Side-chain recognition between a nanobody and CyaY

The starting design is a nanobody of 118 residues, modelled against the iron-sulfur cluster assembly protein CyaY from Colwellia psychrerythraea.

Target sequence: MNDSQYNLIAEALLLAIEEAIEDSGVDIDYEGVGGLLTLTFKNNSKVIINKQAPLHEIWVATKFNGHHFVLNNDSWTDKRSGEEFWQFLSNAVSTQAETELTLSAQ

Starting design: EVQLVESGGGVVQPGRSLRLSCAASGFTISDDVQHWVRQAPGKGLEWIGNIEPDGDIYYNPSLKSLVTISRDDSTNTLYLQMNSLRAEDTAIYYCARWALGPDVGIYWGKGTLVTVSS

All structures and outcomes here are computed predictions, and none has been tested by experiment. Residues are numbered sequentially along each chain, not by an antibody scheme.

The binder's CDR3 loop lies across the target's β-sheet, where binder Trp98, Leu100, Val104 and Ile106 cover a surface that includes target Leu36, Ile48, Trp59 and Ala61. CDR1 and CDR2 also meet target Trp59, and CDR2 reaches target His68. Framework residues Trp47 and Pro61 rest against target Pro54 and Leu55 in a short helix. Each variant is made from the best design so far, the incumbent, and compared with it.

1. Binder Asp56 goes to Glu and Leu100 to Val. The aspartate has no steady contact, while the leucine rests on target Ala61. Predicted binding is improved, and this variant becomes the incumbent. Val100 touches target Ala61 and Asn65, and binder Gly101 gains a backbone hydrogen bond to target Thr62, although CDR2 loses some packing. A β-branched residue may seat CDR3 better, but neither mutation is tested alone.

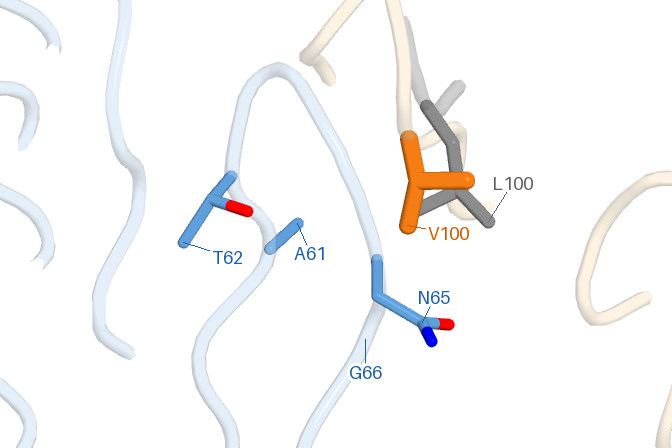
Leu100 to Val, with the old side chain gray, the new one orange, and target Ala61, Thr62, Asn65 and Gly66 blue. These views use one predicted model apiece and draw its polar contacts as dashes; the discussion ignores those that don't recur across predictions.

2. Binder Glu52, which forms a salt bridge from CDR2 to target Arg80, goes to Val. Computed binding goes down sharply. Valine finds no steady partner, and CDR3 loses some contact with target Val47 and Ile48. The missing charge pair is the likely cause.

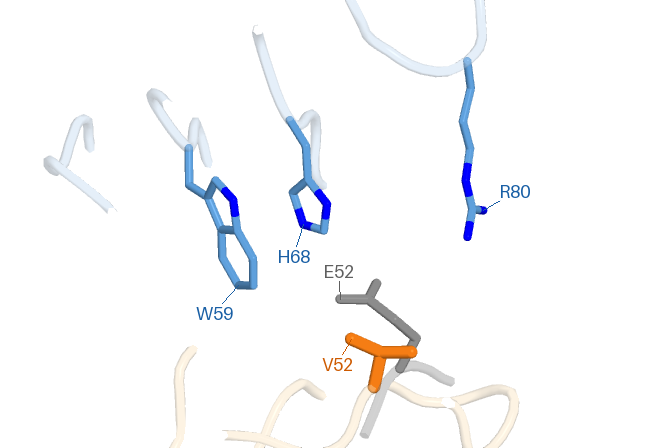
Glu52 to Val, with target Trp59, His68 and Arg80.

3. Binder Trp98 goes to Lys. The tryptophan lies against target Ile48, Trp59, Val60, Ala61 and Gly66 and hydrogen-bonds to target Asn50. The mutation is predicted to be very harmful. The binder can no longer be placed reliably, probably because a flexible, charged chain cannot replace a broad ring on this largely nonpolar surface.

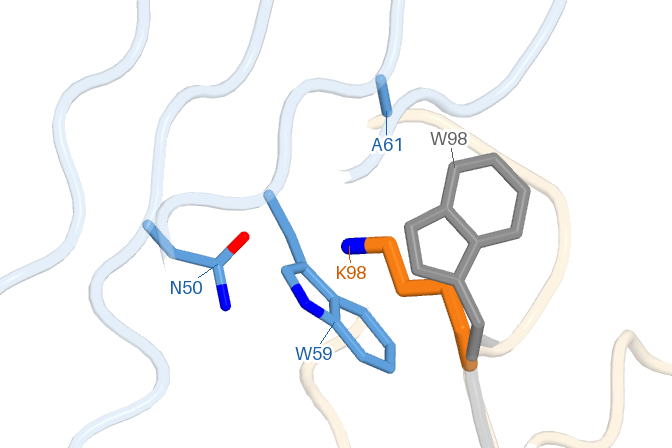
Trp98 to Lys, with the incumbent overlaid on the new pose, beside target Asn50, Trp59 and Ala61.

4. Binder Glu52 goes to Ser and Trp98 to Lys, changing the partner of target Arg80 and the ring on the sheet. By the model, the variant is far less likely to bind. Its placement is uncertain. Lys98 is damaging alone, so the serine's share cannot be judged.

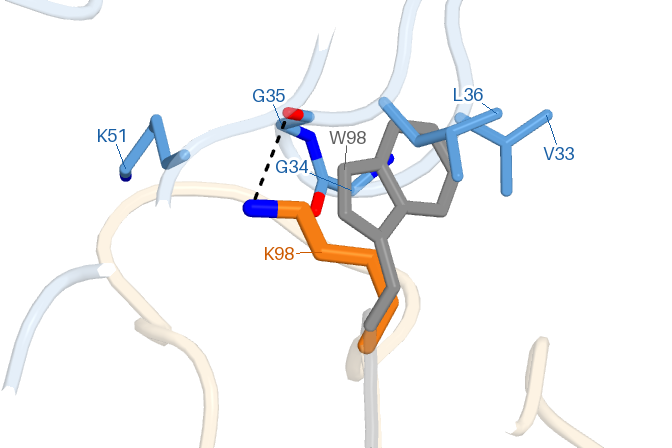
Trp98 to Lys, with the incumbent overlaid on the new pose, near target Val33, Leu36 and Lys51.

5. Binder His35, a CDR1 residue against target Trp59, goes to Trp, and Glu52, paired with target Arg80, goes to His. Predicted binding is reduced. Trp35 reaches target Asn50 as well as Trp59, but His52 only grazes target Trp59 and His68. The added packing may fall short of repaying the lost salt bridge.

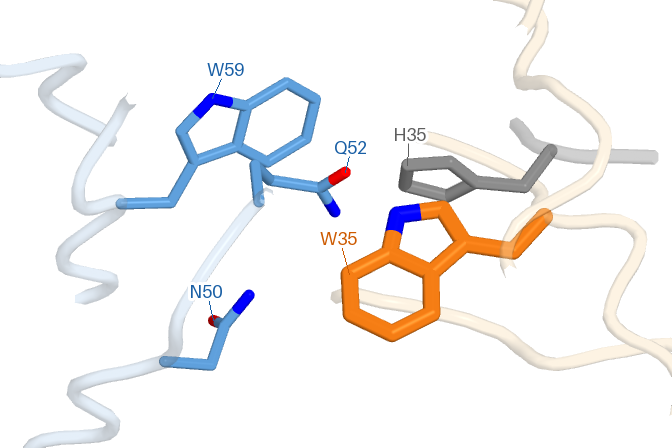
His35 to Trp, with target Asn50, Gln52 and Trp59.

6. Binder Gly101, whose backbone hydrogen-bonds to that of target Thr62 and Lys63, goes to Tyr. This is predicted to be strongly deleterious. No dependable arrangement emerges. Such close backbone pairing probably needs glycine's small size or its conformational freedom.

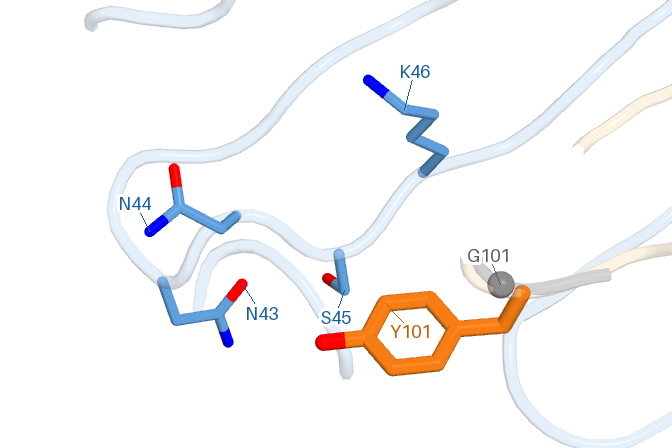
Gly101 to Tyr, with the incumbent overlaid on the new pose, near target Asn43, Asn44, Ser45 and Lys46.

7. Binder Asn50, which brushes target Trp59, goes to Tyr, and Glu52, the partner of target Arg80, goes to Gln. Computed binding drops steeply. Tyr50 rests on target Trp59, but Gln52 has only a faint contact with target His68. Glutamine keeps glutamate's shape, which points to charge, though the tyrosine may also contribute.

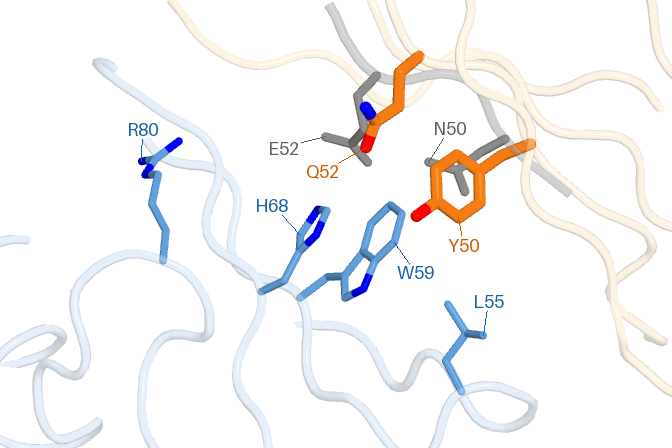
Asn50 to Tyr and Glu52 to Gln, with target Leu55, Trp59, His68 and Arg80.

8. Binder Ala99 goes to Ser and Val104 to Asp. The alanine lightly touches target Ala61, while the valine sits among target Lys46, Val47, Ile48, Ala61 and Thr62. Predicted binding is greatly reduced, and the complex is poorly defined. Burying a carboxylate in the valine's place is a plausible cost, but the mutations are not separated.

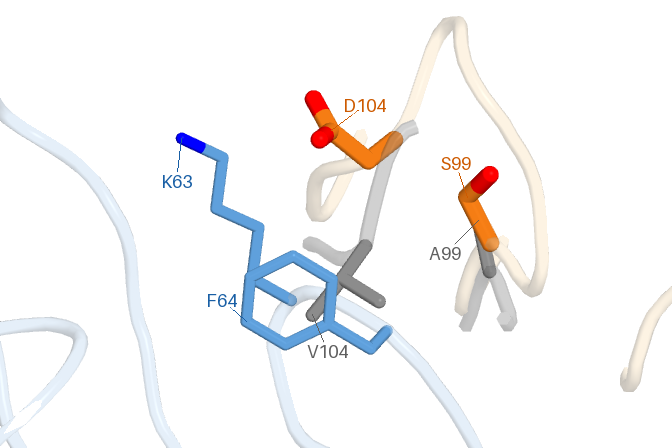
Val104 to Asp and Ala99 to Ser, with the incumbent overlaid on the new pose, near target Lys63 and Phe64.

9. Binder Glu52, paired with target Arg80, goes to Lys, and Ile106, lying on target Leu36 and Ile48, goes to Ser. Together they are predicted to be very harmful. With no reliable geometry, charge repulsion and lost hydrophobic cover both remain possible reasons.

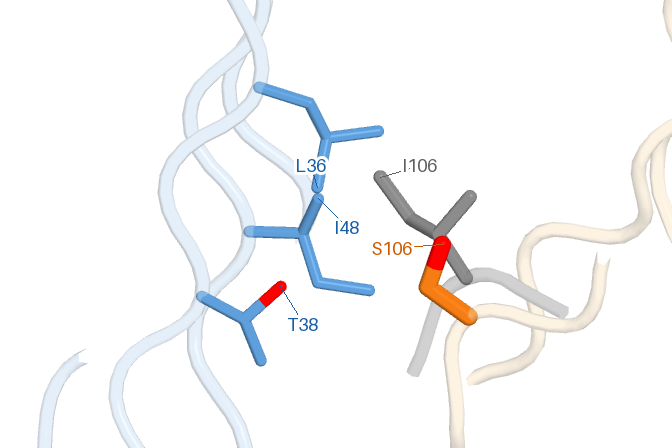
Ile106 to Ser, with the incumbent overlaid on the new pose, beside target Leu36, Thr38 and Ile48.

10. Binder Glu52 goes to Leu and Gly101 to Tyr, altering the links to target Arg80 and to the backbone of target Thr62 and Lys63. The model makes binding far less likely and cannot settle the binder's position. This agrees with the single mutations at both sites.

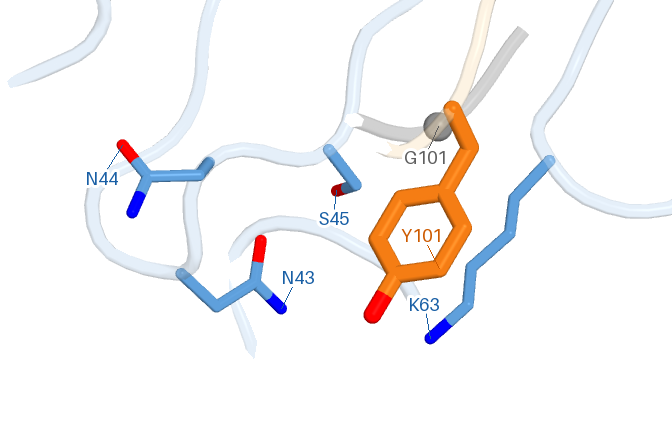
Gly101 to Tyr, with the incumbent overlaid on the new pose, near target Asn43, Asn44, Ser45 and Lys63.

11. Binder Val100, in contact with target Ala61 and Asn65, goes to Ile. Computed binding goes up, giving a new incumbent. Isoleucine keeps both contacts. Binder Asn50 and Tyr58 regain their packing on target Trp59 and His68, respectively, while binder Val33 eases away from target Trp59. The extra carbon may fill the site better while preserving the β-branch.

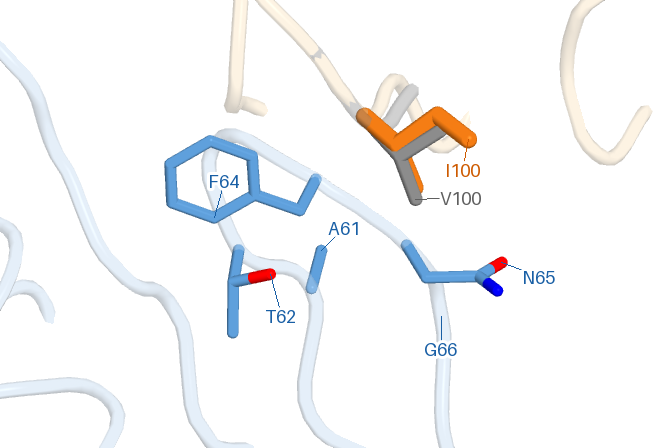
Val100 to Ile, with target Ala61, Thr62, Phe64, Asn65 and Gly66.

12. Binder Val104, nestled among target Lys46, Val47, Ile48, Ala61 and Thr62, goes to Ala. Predicted binding is much reduced. The docking becomes uncertain, presumably because a methyl group leaves this site underfilled.

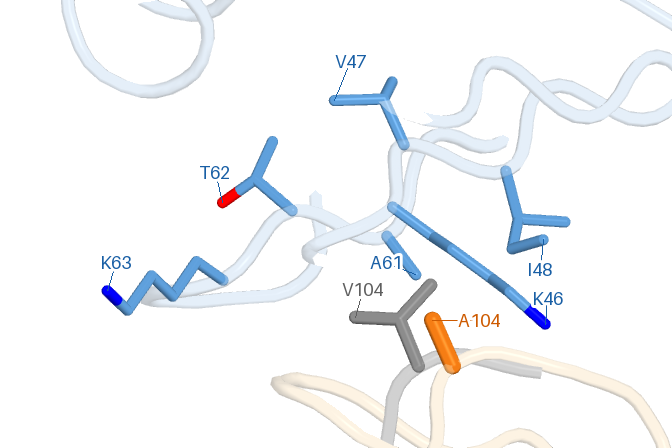
Val104 to Ala, with target Lys46, Val47, Ile48, Ala61, Thr62 and Lys63.

13. Binder Val104, in the same niche beside target Ile48, goes to Leu. The change is predicted to be strongly deleterious, and no trustworthy complex results. Taken with alanine, this suggests that the site selects for size and shape as well as hydrophobicity.

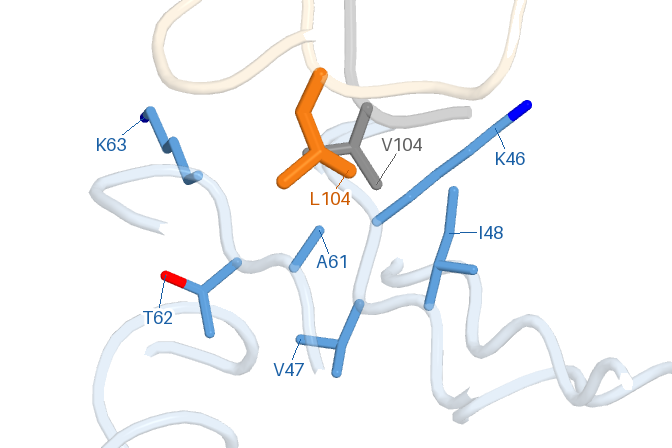
Val104 to Leu, with target Lys46, Val47, Ile48, Ala61, Thr62 and Lys63.

14. Binder Glu56 goes to Asp and Ala99 to Thr. The old residues just reach target Arg80 and Ala61, respectively. Computed binding falls a long way. The binder has no assured position, and such slight contacts do not explain the loss.

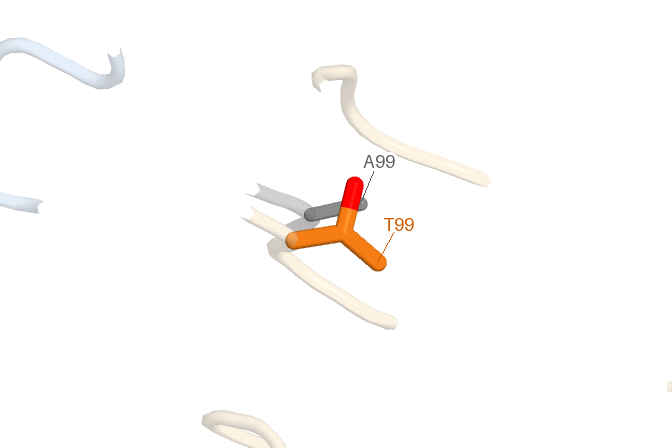
Ala99 to Thr, with no target residue close enough to draw.

15. Binder Gly101, paired through its backbone with target Thr62 and Lys63, goes to Glu. By the model, this variant is much less likely to bind, and its orientation is unresolved. Two very different replacements fare alike, which supports a need for glycine itself.

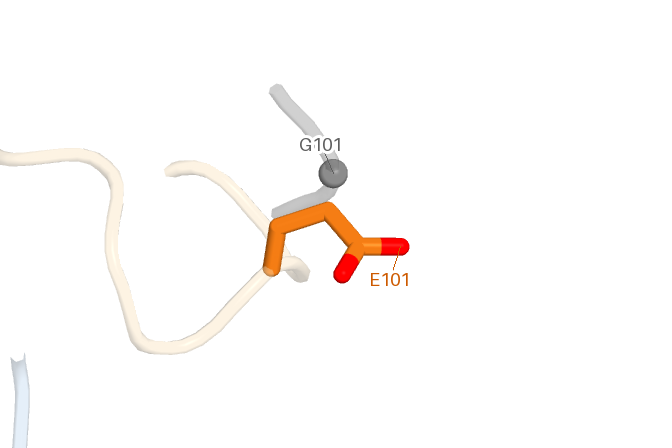
Gly101 to Glu, with the incumbent overlaid on the new pose and no target residue close enough to draw.

16. Binder His35, which leans on target Trp59, goes to Val. The mutation is predicted to be very harmful. No clear binding mode remains. Valine may be too short to meet the target's indole as a ring can.

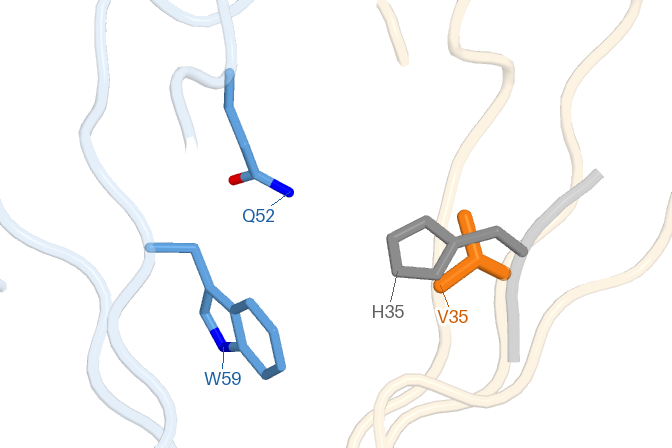
His35 to Val, with target Gln52 and Trp59.

17. Binder Ala99, at the edge of target Ala61, goes to Met, and Ile100, against target Ala61 and Asn65, goes to Gln. Predicted binding is severely reduced, leaving the interface in doubt. Added bulk at position 99 or a polar, flexible chain at 100 could each be responsible.

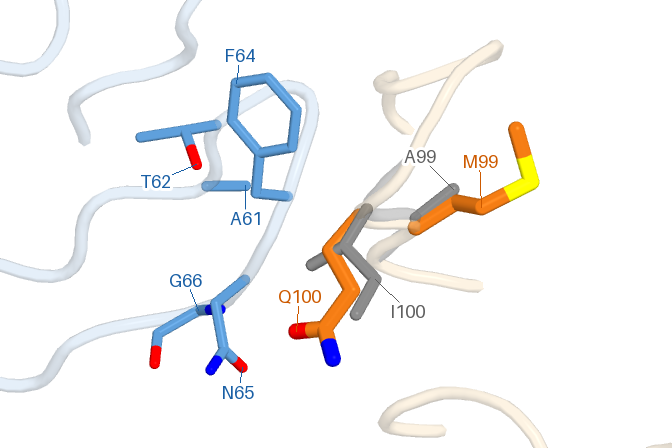
Ile100 to Gln and Ala99 to Met, with target Ala61, Thr62, Phe64, Asn65 and Gly66.

18. Binder Ala99, which skims target Ala61, goes to Thr alone. Computed binding goes down sharply, and the binder is not reliably placed. This mutation is therefore enough to account for variant 14. Target contacts offer little explanation, but a larger residue may disturb the fold of CDR3.

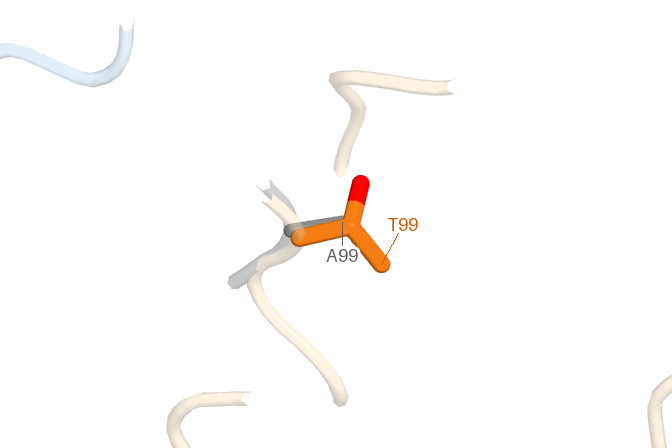
Ala99 to Thr as a single mutation, with no target residue near enough to show.

19. Binder Val33, a CDR1 residue in marginal contact with target Trp59, goes to Tyr. This is predicted to be beneficial, and the variant becomes the incumbent. Tyr33 lies against target Gly66, and binder Asp54 gains a salt bridge to target Arg80. A flat ring probably suits the exposed backbone at a glycine, and the new charge pair may add to the gain.

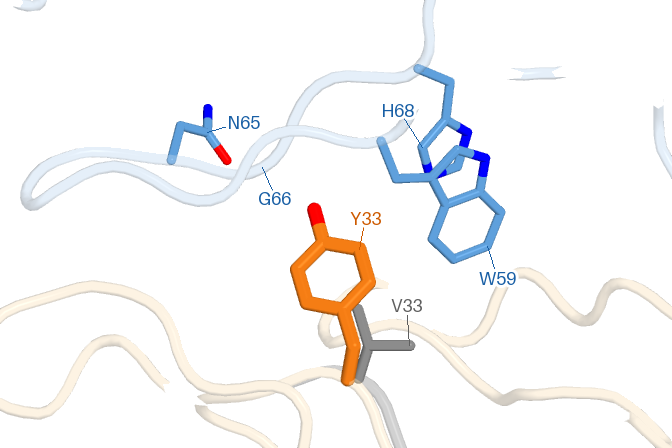
Val33 to Tyr, with target Trp59, Asn65, Gly66 and His68.

Variant 19 is the best design overall. It differs from the start by Val33 to Tyr, Asp56 to Glu and Leu100 to Ile. Its predicted binding is greatly improved over the start, and its interface is modelled with confidence.

Final design: EVQLVESGGGVVQPGRSLRLSCAASGFTISDDYQHWVRQAPGKGLEWIGNIEPDGEIYYNPSLKSLVTISRDDSTNTLYLQMNSLRAEDTAIYYCARWAIGPDVGIYWGKGTLVTVSS

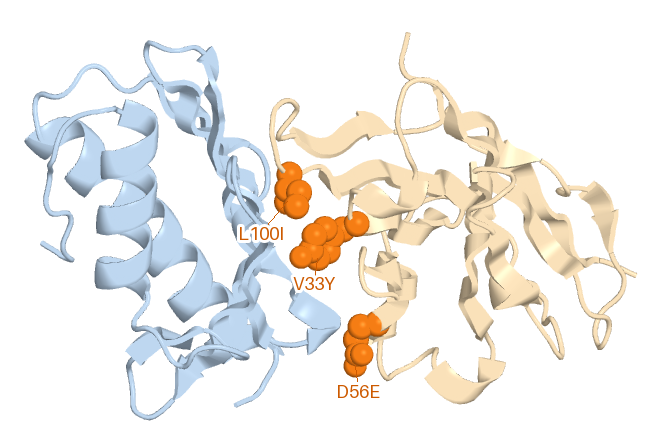
The whole final complex, with the target pale blue, the binder pale orange, and side chains that differ from the start as orange spheres.

The predictions favor a binder whose CDR3 fits the target's sheet closely. That means Trp98 over the patch around target Trp59 and Ala61, a β-branched hydrophobe at binder position 100, preferably Ile, Gly101 for backbone pairing, and Val104 beside target Ile48. Binder position 99 does best as Ala. Binder Ile106 covers target Leu36, though it is never varied alone.

Around this core, they favor rings in CDR1, with Tyr33 on target Gly66 and His35 on target Trp59, and acidic CDR2 residues facing target Arg80, above all Glu52. They disfavor removing that negative charge, putting charged residues at binder positions 98 or 104, enlarging Ala99 or Gly101, and making Val104 either smaller or larger.